# Nanobody mutations against a Flavobacterium PqqD family protein

Target, a PqqD family protein from Flavobacterium (possibly a single domain): MKFKITVPAGYQVKNYGNDNLDINVILENKEIFFATLFTTNNIKMLLERDESAFFWAHTMVILKDLKKETIKKFVQEAIDSESLEAIFYKIGNLGQTKGYPSKFEKITDFSNKSE

Starting nanobody, numbered sequentially like the target: QVQLQESGGGSVQAGGSLTLSCAASGYTDDILAIGWFRQAPGKENEGVAAIRRNSPLTTYADSVKGRFTISRDNAKDTVYLRMNSLKPEDTAIYYCASKNYYNIHSGEYDYWGQGTQVTVSS

The predicted pose of the binder on its target:
């Protein structure tokens, strides 16, 4: 199934190995999913910042790094293994939600941005 | 479809403290984050602090770090901004706003409250 990924406005890579990133995954069938991606170093940093004995987040995914290739590979694997709904939070569909055009083809794909 | 109501504004002397509340109602399940913004007379809106509904992620403007603390009570759908060591420069109308899970790709918040005045006298 074809998919597109969107990220927060103005996102620019600062450190692929120490960051967190919200994504939406939008499927060609118009379903929209949400997750927050973390690296292990970022989780360690947040625990230290907050002086916390625990870390939690709704719909958390941990990746080796936040390179586009890594993110795209992970999303493709989640779709291929039919695990998308177990891993991601389904938040609705194009045409029924605010903030996106109703047509899949009009969405700008972060994972395919060339320049 | 989301309504936000601020409360807790008022007048204090410099060095004082206030706590603002932002109560969310309506369809709140899709809220990713609630942020506080402020607008002083003749100035642009500026972000003050934001908190995620369902994670420990928070942000603060540099001008308020160490003085302001954002927190939440998800059972009440309410976010708090505790403001300590207030300065006359903190005088502004404070607004809470919510950002939806769908709207991560824009820098704009989806729903806004009516605002509450904070006045800090020297």

All structures and outcomes here are computed predictions, not measurements.

## Ser55→Gly, His105→Asn

Each mutant is built on the baseline, the best design so far (initially the starting nanobody), and its mutations are kept only if it improves on that design. Ser55 in CDR2 rests against target Ala57. His105 in CDR3 lies against target Gly99 and Tyr100 and hydrogen-bonds to the Gly99 backbone.

Predicted affinity falls. Asn105 keeps the Tyr100 contact and bonds to target Thr6 instead, Gly55 only grazes the target, and binder Pro56 loses its backbone hydrogen bond to target Arg49. These exchanges do not clearly explain the decline.

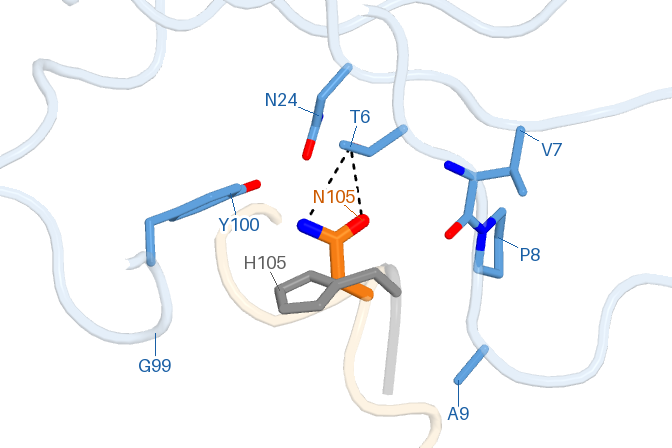
His105→Asn near target Thr6, Gly99 and Tyr100, with the old side chain gray, the new one orange and target residues blue. Throughout, dashed lines are the polar contacts of just the one model drawn; the text goes by what most predictions agree on, which may be fewer bonds.

## Arg52→Tyr, Ser55→Thr, Tyr102→Ile, Gly107→Tyr

In CDR2, Arg52 forms a salt bridge with target Asp22, and Ser55 meets target Ala57. In CDR3, Tyr102 sits against target Ile91 and Thr97, while Gly107 brushes target Ala9.

Predicted binding is much weaker, with no reliable placement of the nanobody. Tyrosine cannot replace arginine's charge, a plausible cause among four simultaneous changes.

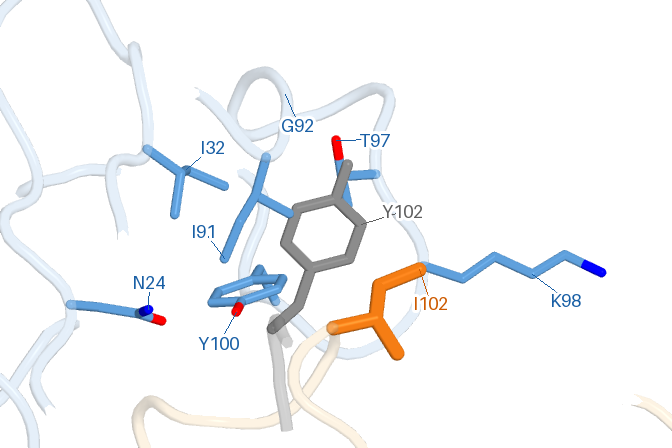
Tyr102→Ile beside target Ile91, Thr97 and Lys98.

## Tyr101→Gly, Tyr102→Phe, Asp110→Asn

All three lie in CDR3. Tyr101 contacts target Phe34, Tyr89 and Ile91, hydrogen-bonds to target His58, and bonds through its backbone to target Asn24. Tyr102 touches target Ile91 and Thr97, and Asp110 skims target Lys98.

Predicted affinity drops sharply, and the binding mode becomes uncertain. Glycine removes a ring from a hydrophobic patch and loosens the loop, making it the likeliest contributor.

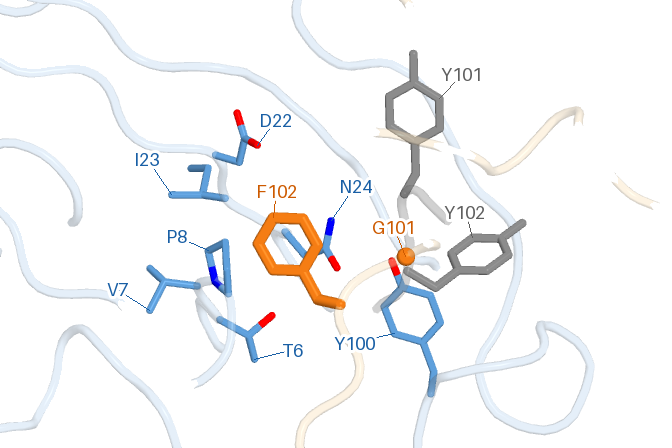
Tyr102→Phe and Tyr101→Gly, with target Asp22, Asn24 and Tyr100.

## Asn54→Ser, Leu57→Phe, Tyr101→Phe

Asn54 in CDR2 leans on target His58, and their backbones share a hydrogen bond. Leu57 nestles against target Asn20, Phe38 and Leu46. Tyr101 covers the target's Phe34 patch and also bonds to His58.

The mutant has far weaker predicted binding and no dependable docked structure. Phe57 may be too large for its site, and Phe101 lacks a hydrogen-bonding hydroxyl, but neither effect is isolated.

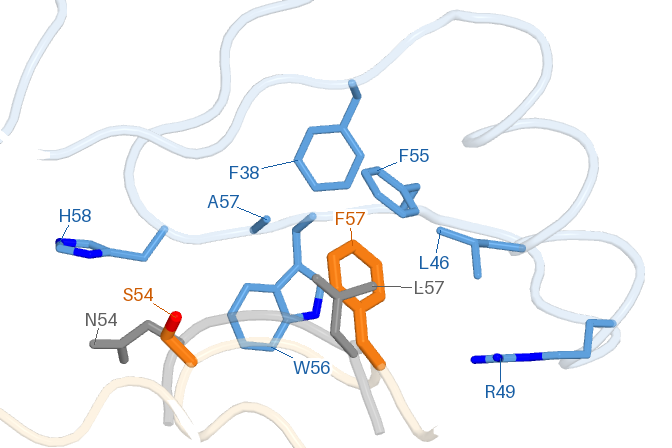
Leu57→Phe and Asn54→Ser near target Phe38, Leu46 and His58.

## Leu32→Gly, Arg52→Asp, Asp110→Leu

Leu32 in CDR1 touches target Phe34, Arg52 pairs with target Asp22, and Asp110 lies at the edge of target Lys98.

A large fall in predicted affinity follows, leaving the complex ill defined. Asp52 would set one negative charge against another, and Gly32 would remove hydrophobic contact. Both probably hurt.

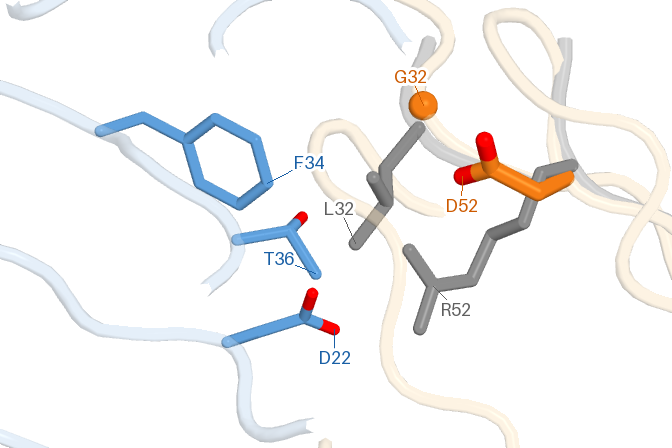
Arg52→Asp and Leu32→Gly, overlaid on the baseline pose, with target Asp22, Phe34 and Thr36.

## Tyr101→Met, Tyr102→Gln, Ile104→Leu, Ser106→Phe

In CDR3, the two tyrosines flank target Ile91. Ile104 contacts target Val7, Pro8, Asp22, Ile23, Asn24 and Phe34, with a backbone hydrogen bond to target Ala9. Ser106 lightly touches Ala9.

Predicted binding weakens greatly, and no trustworthy arrangement emerges. Losing the Tyr101 ring may again matter, though much of the loop changes at once.

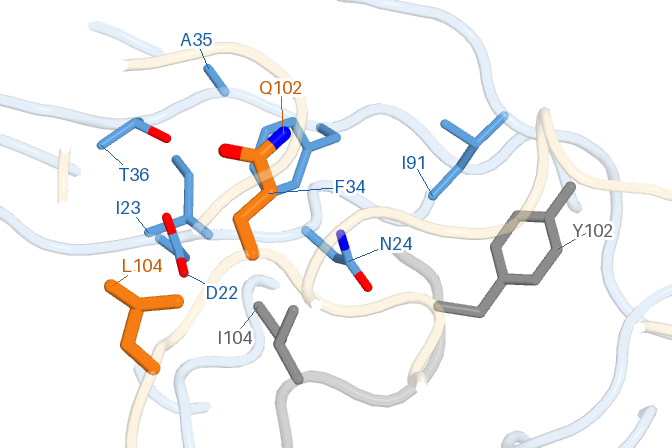
Ile104→Leu and Tyr102→Gln, overlaid on the baseline pose, with target Asn24, Phe34 and Ile91.

## Asp29→Glu, Pro56→Ala

Asp29 in CDR1 grazes target Tyr89. Pro56 in CDR2 rests on target Phe55 and accepts a backbone hydrogen bond from target Arg49.

Predicted affinity is essentially unchanged, so the baseline stays. Glu29 makes no lasting contact. Ala56 touches target Phe55 and Trp56 and bonds to the Trp56 backbone, plausibly because alanine has the amide hydrogen that proline lacks. Binder Tyr101 and Ile104 lose their bonds to target His58 and Ala9, respectively, perhaps cancelling the gain.

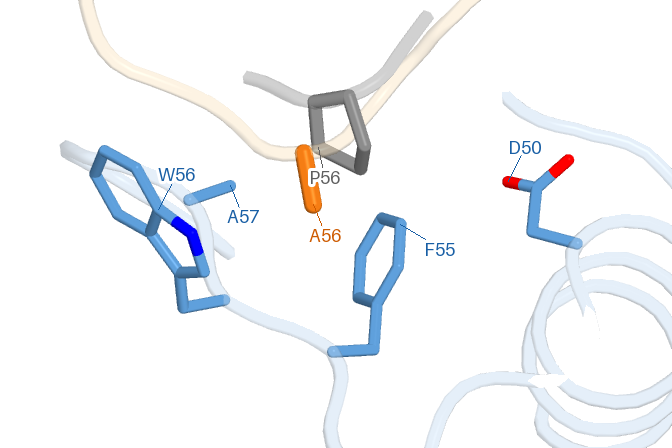
Pro56→Ala beside target Phe55 and Trp56.

## Asn54→Lys, Ser55→Gly

These CDR2 neighbors face a target loop, Asn54 at His58 and Ser55 at Ala57.

Predicted binding holds about level, and neither mutation is kept. The longer Lys54 reaches target Trp56 as well as His58, and binder Arg52 gains a hydrogen bond to target Thr36. Backbone bonds to target His58 and Arg49 disappear, suggesting an even trade.

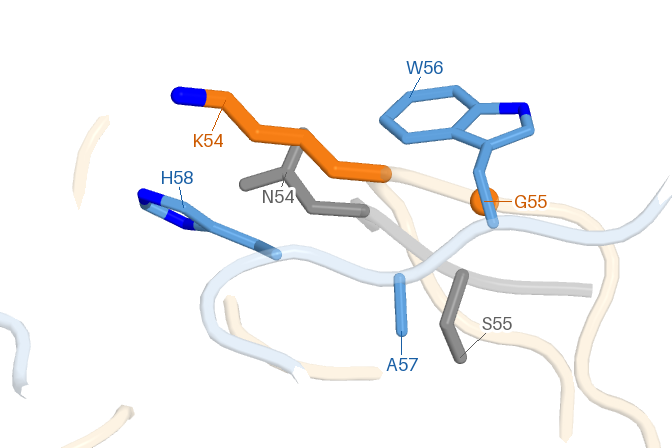
Asn54→Lys and Ser55→Gly against target Trp56, Ala57 and His58.

## Asp30→Trp, Ser55→Gly, Tyr102→Arg

Asp30 in CDR1 just reaches target Tyr89, Ser55 meets target Ala57, and Tyr102 contacts target Ile91 and Thr97.

Predicted affinity falls steeply, with no convincing docking. Gly55 was tolerated alongside Lys54, so suspicion rests on the bulky Trp30 or on Arg102, which would bring positive charge near target Lys98.

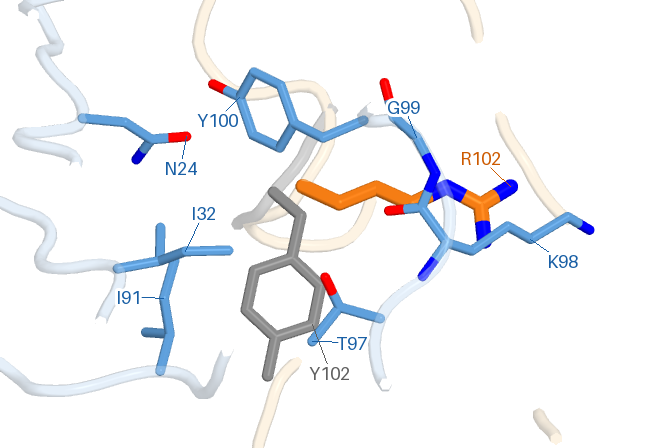
Tyr102→Arg, overlaid on the baseline pose, with target Ile91, Thr97 and Lys98.

## Pro56→Phe, Asp110→Val

Pro56 contacts target Phe55 and Arg49, while Asp110 sits just within reach of target Lys98.

Predicted binding is weaker. Phe56 spreads across target Ser52, Phe54, Phe55 and Trp56 and makes the same backbone bond as Ala56 did. Val110 has no persistent contact, and binder Tyr101 loses its bond to target His58. Either the ring's bulk or the missing negative charge near Lys98 may outweigh the added contact.

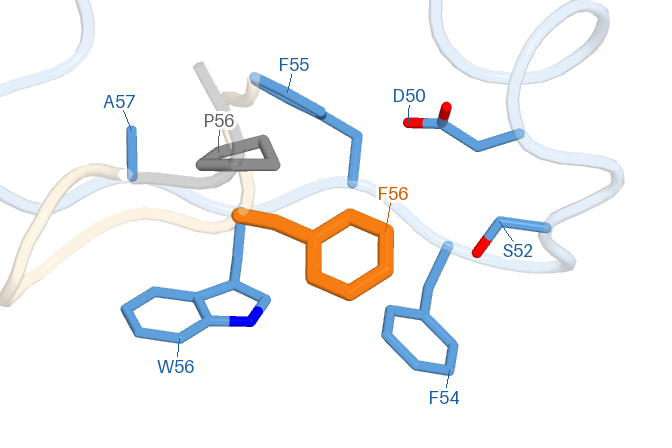
Pro56→Phe among target Ser52, Phe54, Phe55 and Trp56.

## Arg52→Leu, Ser55→Tyr, Pro56→Leu, Tyr102→Phe

Arg52, Ser55 and Pro56 meet target Asp22, Ala57 and Phe55, respectively. Tyr102 lies on target Ile91 and Thr97.

The result is much lower predicted affinity and an unresolved binding mode. Leucine cannot form the salt bridge, and the larger side chains at 55 and 56 may crowd CDR2.

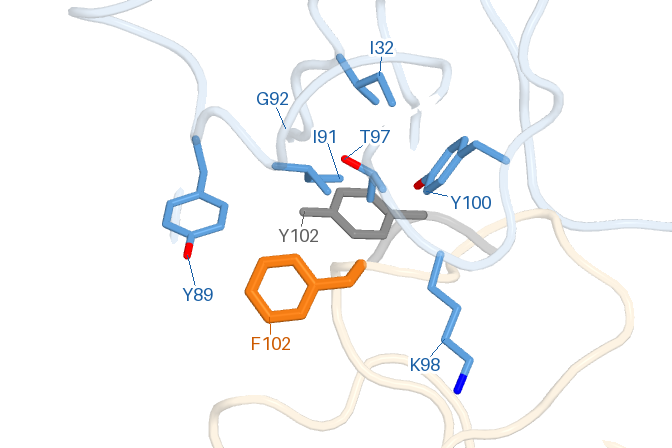
Tyr102→Phe near target Ile91, Thr97 and Lys98.

## Leu32→Asn, Tyr102→Arg, Ile104→Ser

Leu32 and Ile104 both touch target Phe34, with Ile104 also spanning target Asp22 to Asn24. Tyr102 rests on target Ile91 and Thr97.

Predicted binding is far weaker, and the nanobody finds no clear position. Making both Phe34 partners polar at once may be too costly, or Arg102 may be repelled by target Lys98.

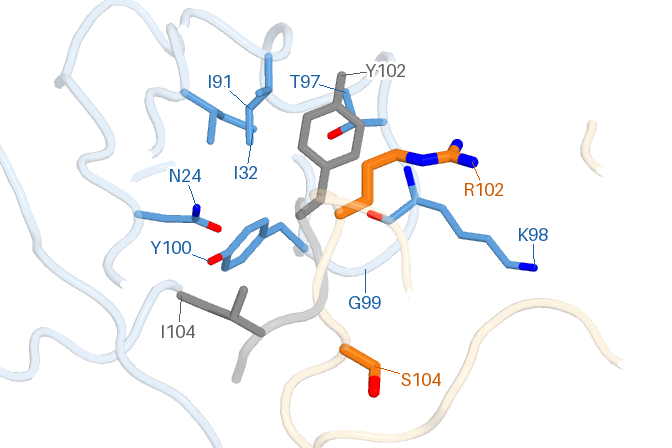
Ile104→Ser and Tyr102→Arg, overlaid on the baseline pose, with target Asn24, Ile91 and Lys98.

## Asn54→Lys, Ser55→Gly, Pro56→Ala, His105→Asn

Asn54, Ser55 and Pro56 run along target His58, Ala57 and Phe55. His105 contacts target Gly99 and Tyr100.

Predicted affinity rises, and this mutant becomes the baseline. Lys54 lies against target Trp56 and His58, and the binder backbone now bonds to both, through Ala56 and Lys54. Asn105 hydrogen-bonds to target Thr6 and takes over the Ala9 backbone bond from Ile104. Binder Arg52 adds a bond to target Thr36, and framework Tyr60 meets target Arg49.

Each mutation appeared earlier without a gain, so the combination seems to matter. A flexible Gly55 may help its neighbors form both backbone bonds together.

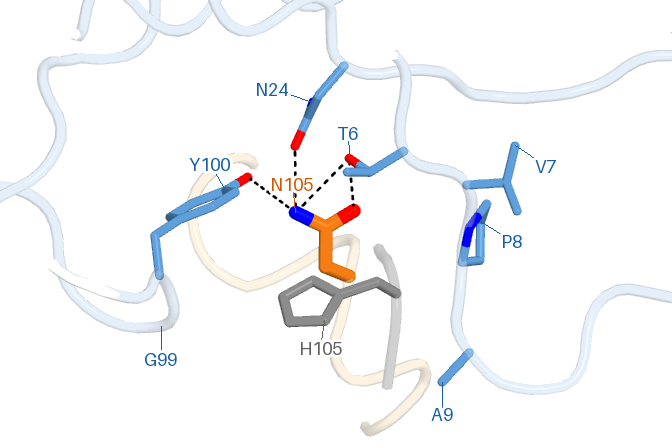
His105→Asn with target Thr6, Ala9, Gly99 and Tyr100.

## Asn100→Leu, Ile104→Ser, Gly107→Asp

In the baseline's CDR3, Asn100 has no consistent target contact. Ile104 touches target Asp22, Asn24 and Phe34, and Gly107 brushes target Ala9.

Predicted binding is stronger, and all three mutations carry forward. Ser104 hydrogen-bonds to Asn24 while still touching Phe34, so a small hydroxyl may suit this partly polar strand surface. Leu100 and Asp107 add no clear contacts, but could contribute indirectly. Ser104 fared differently alongside Asn32 and Arg102, suggesting that context matters.

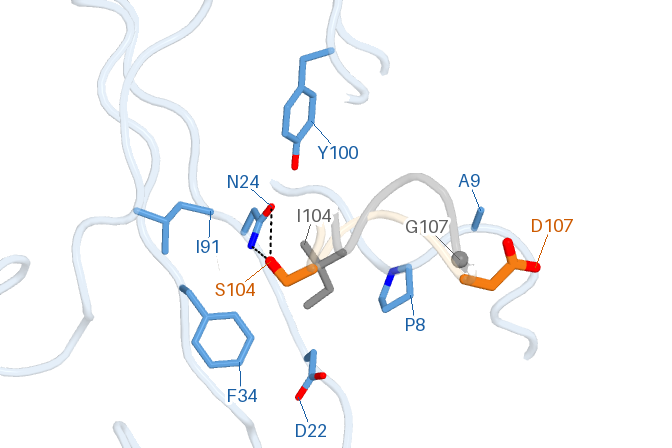
Ile104→Ser and Gly107→Asp near target Ala9, Asn24 and Phe34.

## Arg53→Trp, Tyr102→Asp

Arg53 in CDR2 makes no stable target contact, and Tyr102 now rests only on target Thr97.

Predicted affinity rises again, giving a new baseline. Asp102 and binder Asn103 settle against target Lys98, and binder Asp107 packs more closely on target Ala9. Negative charge near the lysine is a plausible benefit, although Asp102 shows no salt bridge. Trp53 has no steady contact either, and its share of the gain is unknown.

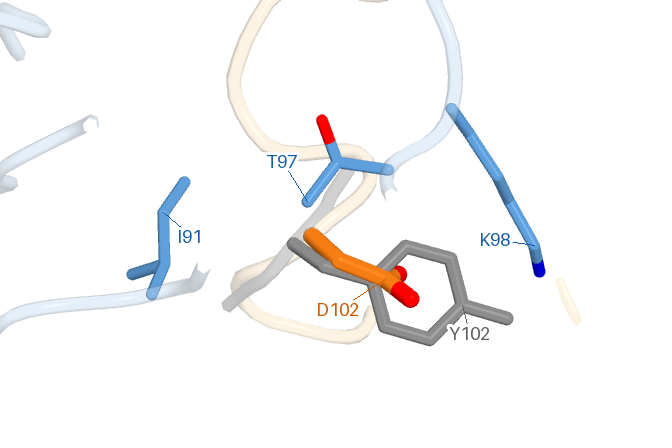
Tyr102→Asp beside target Ile91, Thr97 and Lys98.

## Gly55→Phe, Ala56→Pro, Asp102→Phe, Ser106→Thr

Gly55 skims target Trp56 and Ala57, while Ala56 touches target Phe55 and bonds to the Trp56 backbone. Asp102 contacts target Lys98, and Ser106 grazes target Pro8 and Ala9.

Predicted affinity falls a long way. The nanobody shifts, with Phe55 of the binder covering target Trp56 to His58 and Phe102 reaching target Ile32, Ile91, Thr97 and Tyr100. Binder Lys54 loses its Trp56 and His58 contacts, and both it and Pro56 lack the baseline's backbone bonds. The added hydrophobic contact apparently cannot compensate.

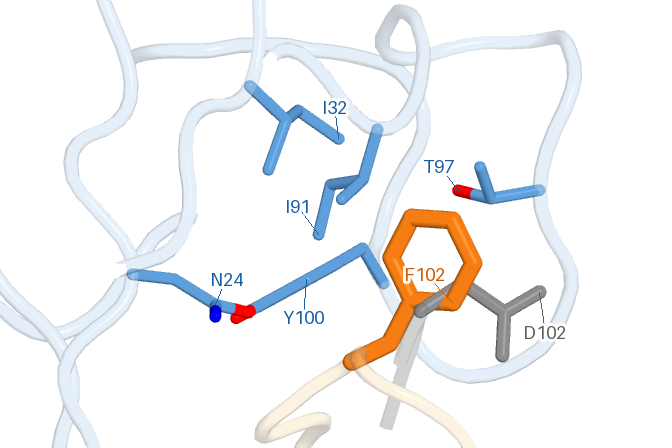
Asp102→Phe, with the old binder overlaid on the new pose, near target Ile32, Ile91, Thr97 and Tyr100.

## Arg52→Ser, Leu57→Arg, Thr58→Ile, Ser106→Ala

Arg52 bonds to target Asp22 and Thr36, and Leu57 sits among target Asn20, Phe38, Leu46 and Phe55. Thr58 in CDR2 hydrogen-bonds to target Arg49 and Asp50 on a helix. Ser106 lightly touches target Pro8 and Ala9.

Predicted binding becomes much weaker, with no credible placement. The mutant removes a salt bridge and a bonding hydroxyl and puts a charge into a largely hydrophobic site, any of which could be responsible.

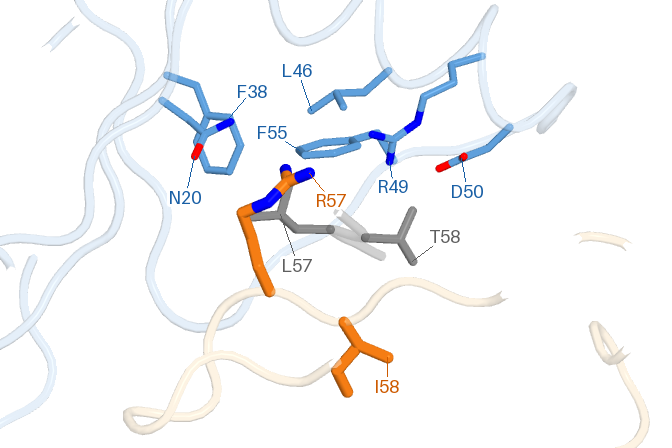
Leu57→Arg and Thr58→Ile near target Phe38, Leu46, Arg49 and Asp50.

## The resulting design and what the target favors

The best design carries Arg53→Trp, Asn54→Lys, Ser55→Gly, Pro56→Ala, Asn100→Leu, Tyr102→Asp, Ile104→Ser, His105→Asn and Gly107→Asp. Its interface is confidently modelled, and its predicted binding is far stronger than the starting nanobody's.

Best design: QVQLQESGGGSVQAGGSLTLSCAASGYTDDILAIGWFRQAPGKENEGVAAIRWKGALTTYADSVKGRFTISRDNAKDTVYLRMNSLKPEDTAIYYCASKLYDNSNSDEYDYWGQGTQVTVSS

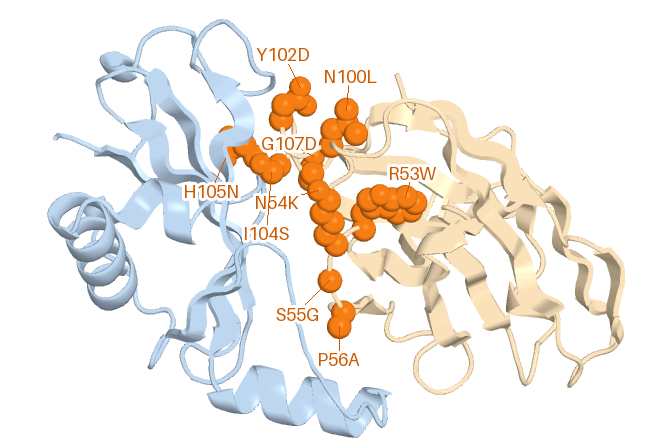
The final complex, with the target pale blue, the binder pale orange and side chains that differ from the start as orange spheres.

Because mutations were always combined, preferences at single positions are inferences. In CDR2, the predictions favor Arg52 opposite target Asp22, a medium hydrophobic Leu57 against target Phe38 and Leu46, and the Thr58 hydroxyl near target Arg49 and Asp50. They also favor Lys54 followed by small residues at 55 and 56, where the backbone pairs with target Trp56 and His58.

The target's Phe34 patch appears to need the binder's aromatic Tyr101 and hydrophobic Leu32. The rest of CDR3's contact surface does well with small polar side chains: Ser104 for target Asn24, Asn105 for target Thr6, and acids near target Lys98, which touches Asp102 and forms a salt bridge with Asp110 in the best design.

The predictions argue against replacing binder Arg52, Tyr101, Leu32 or Leu57, putting bulky groups at 55 or 56, or placing positive charge at 102. On this target, matched charges and hydrogen bonds appear to count for more than extra hydrophobic bulk.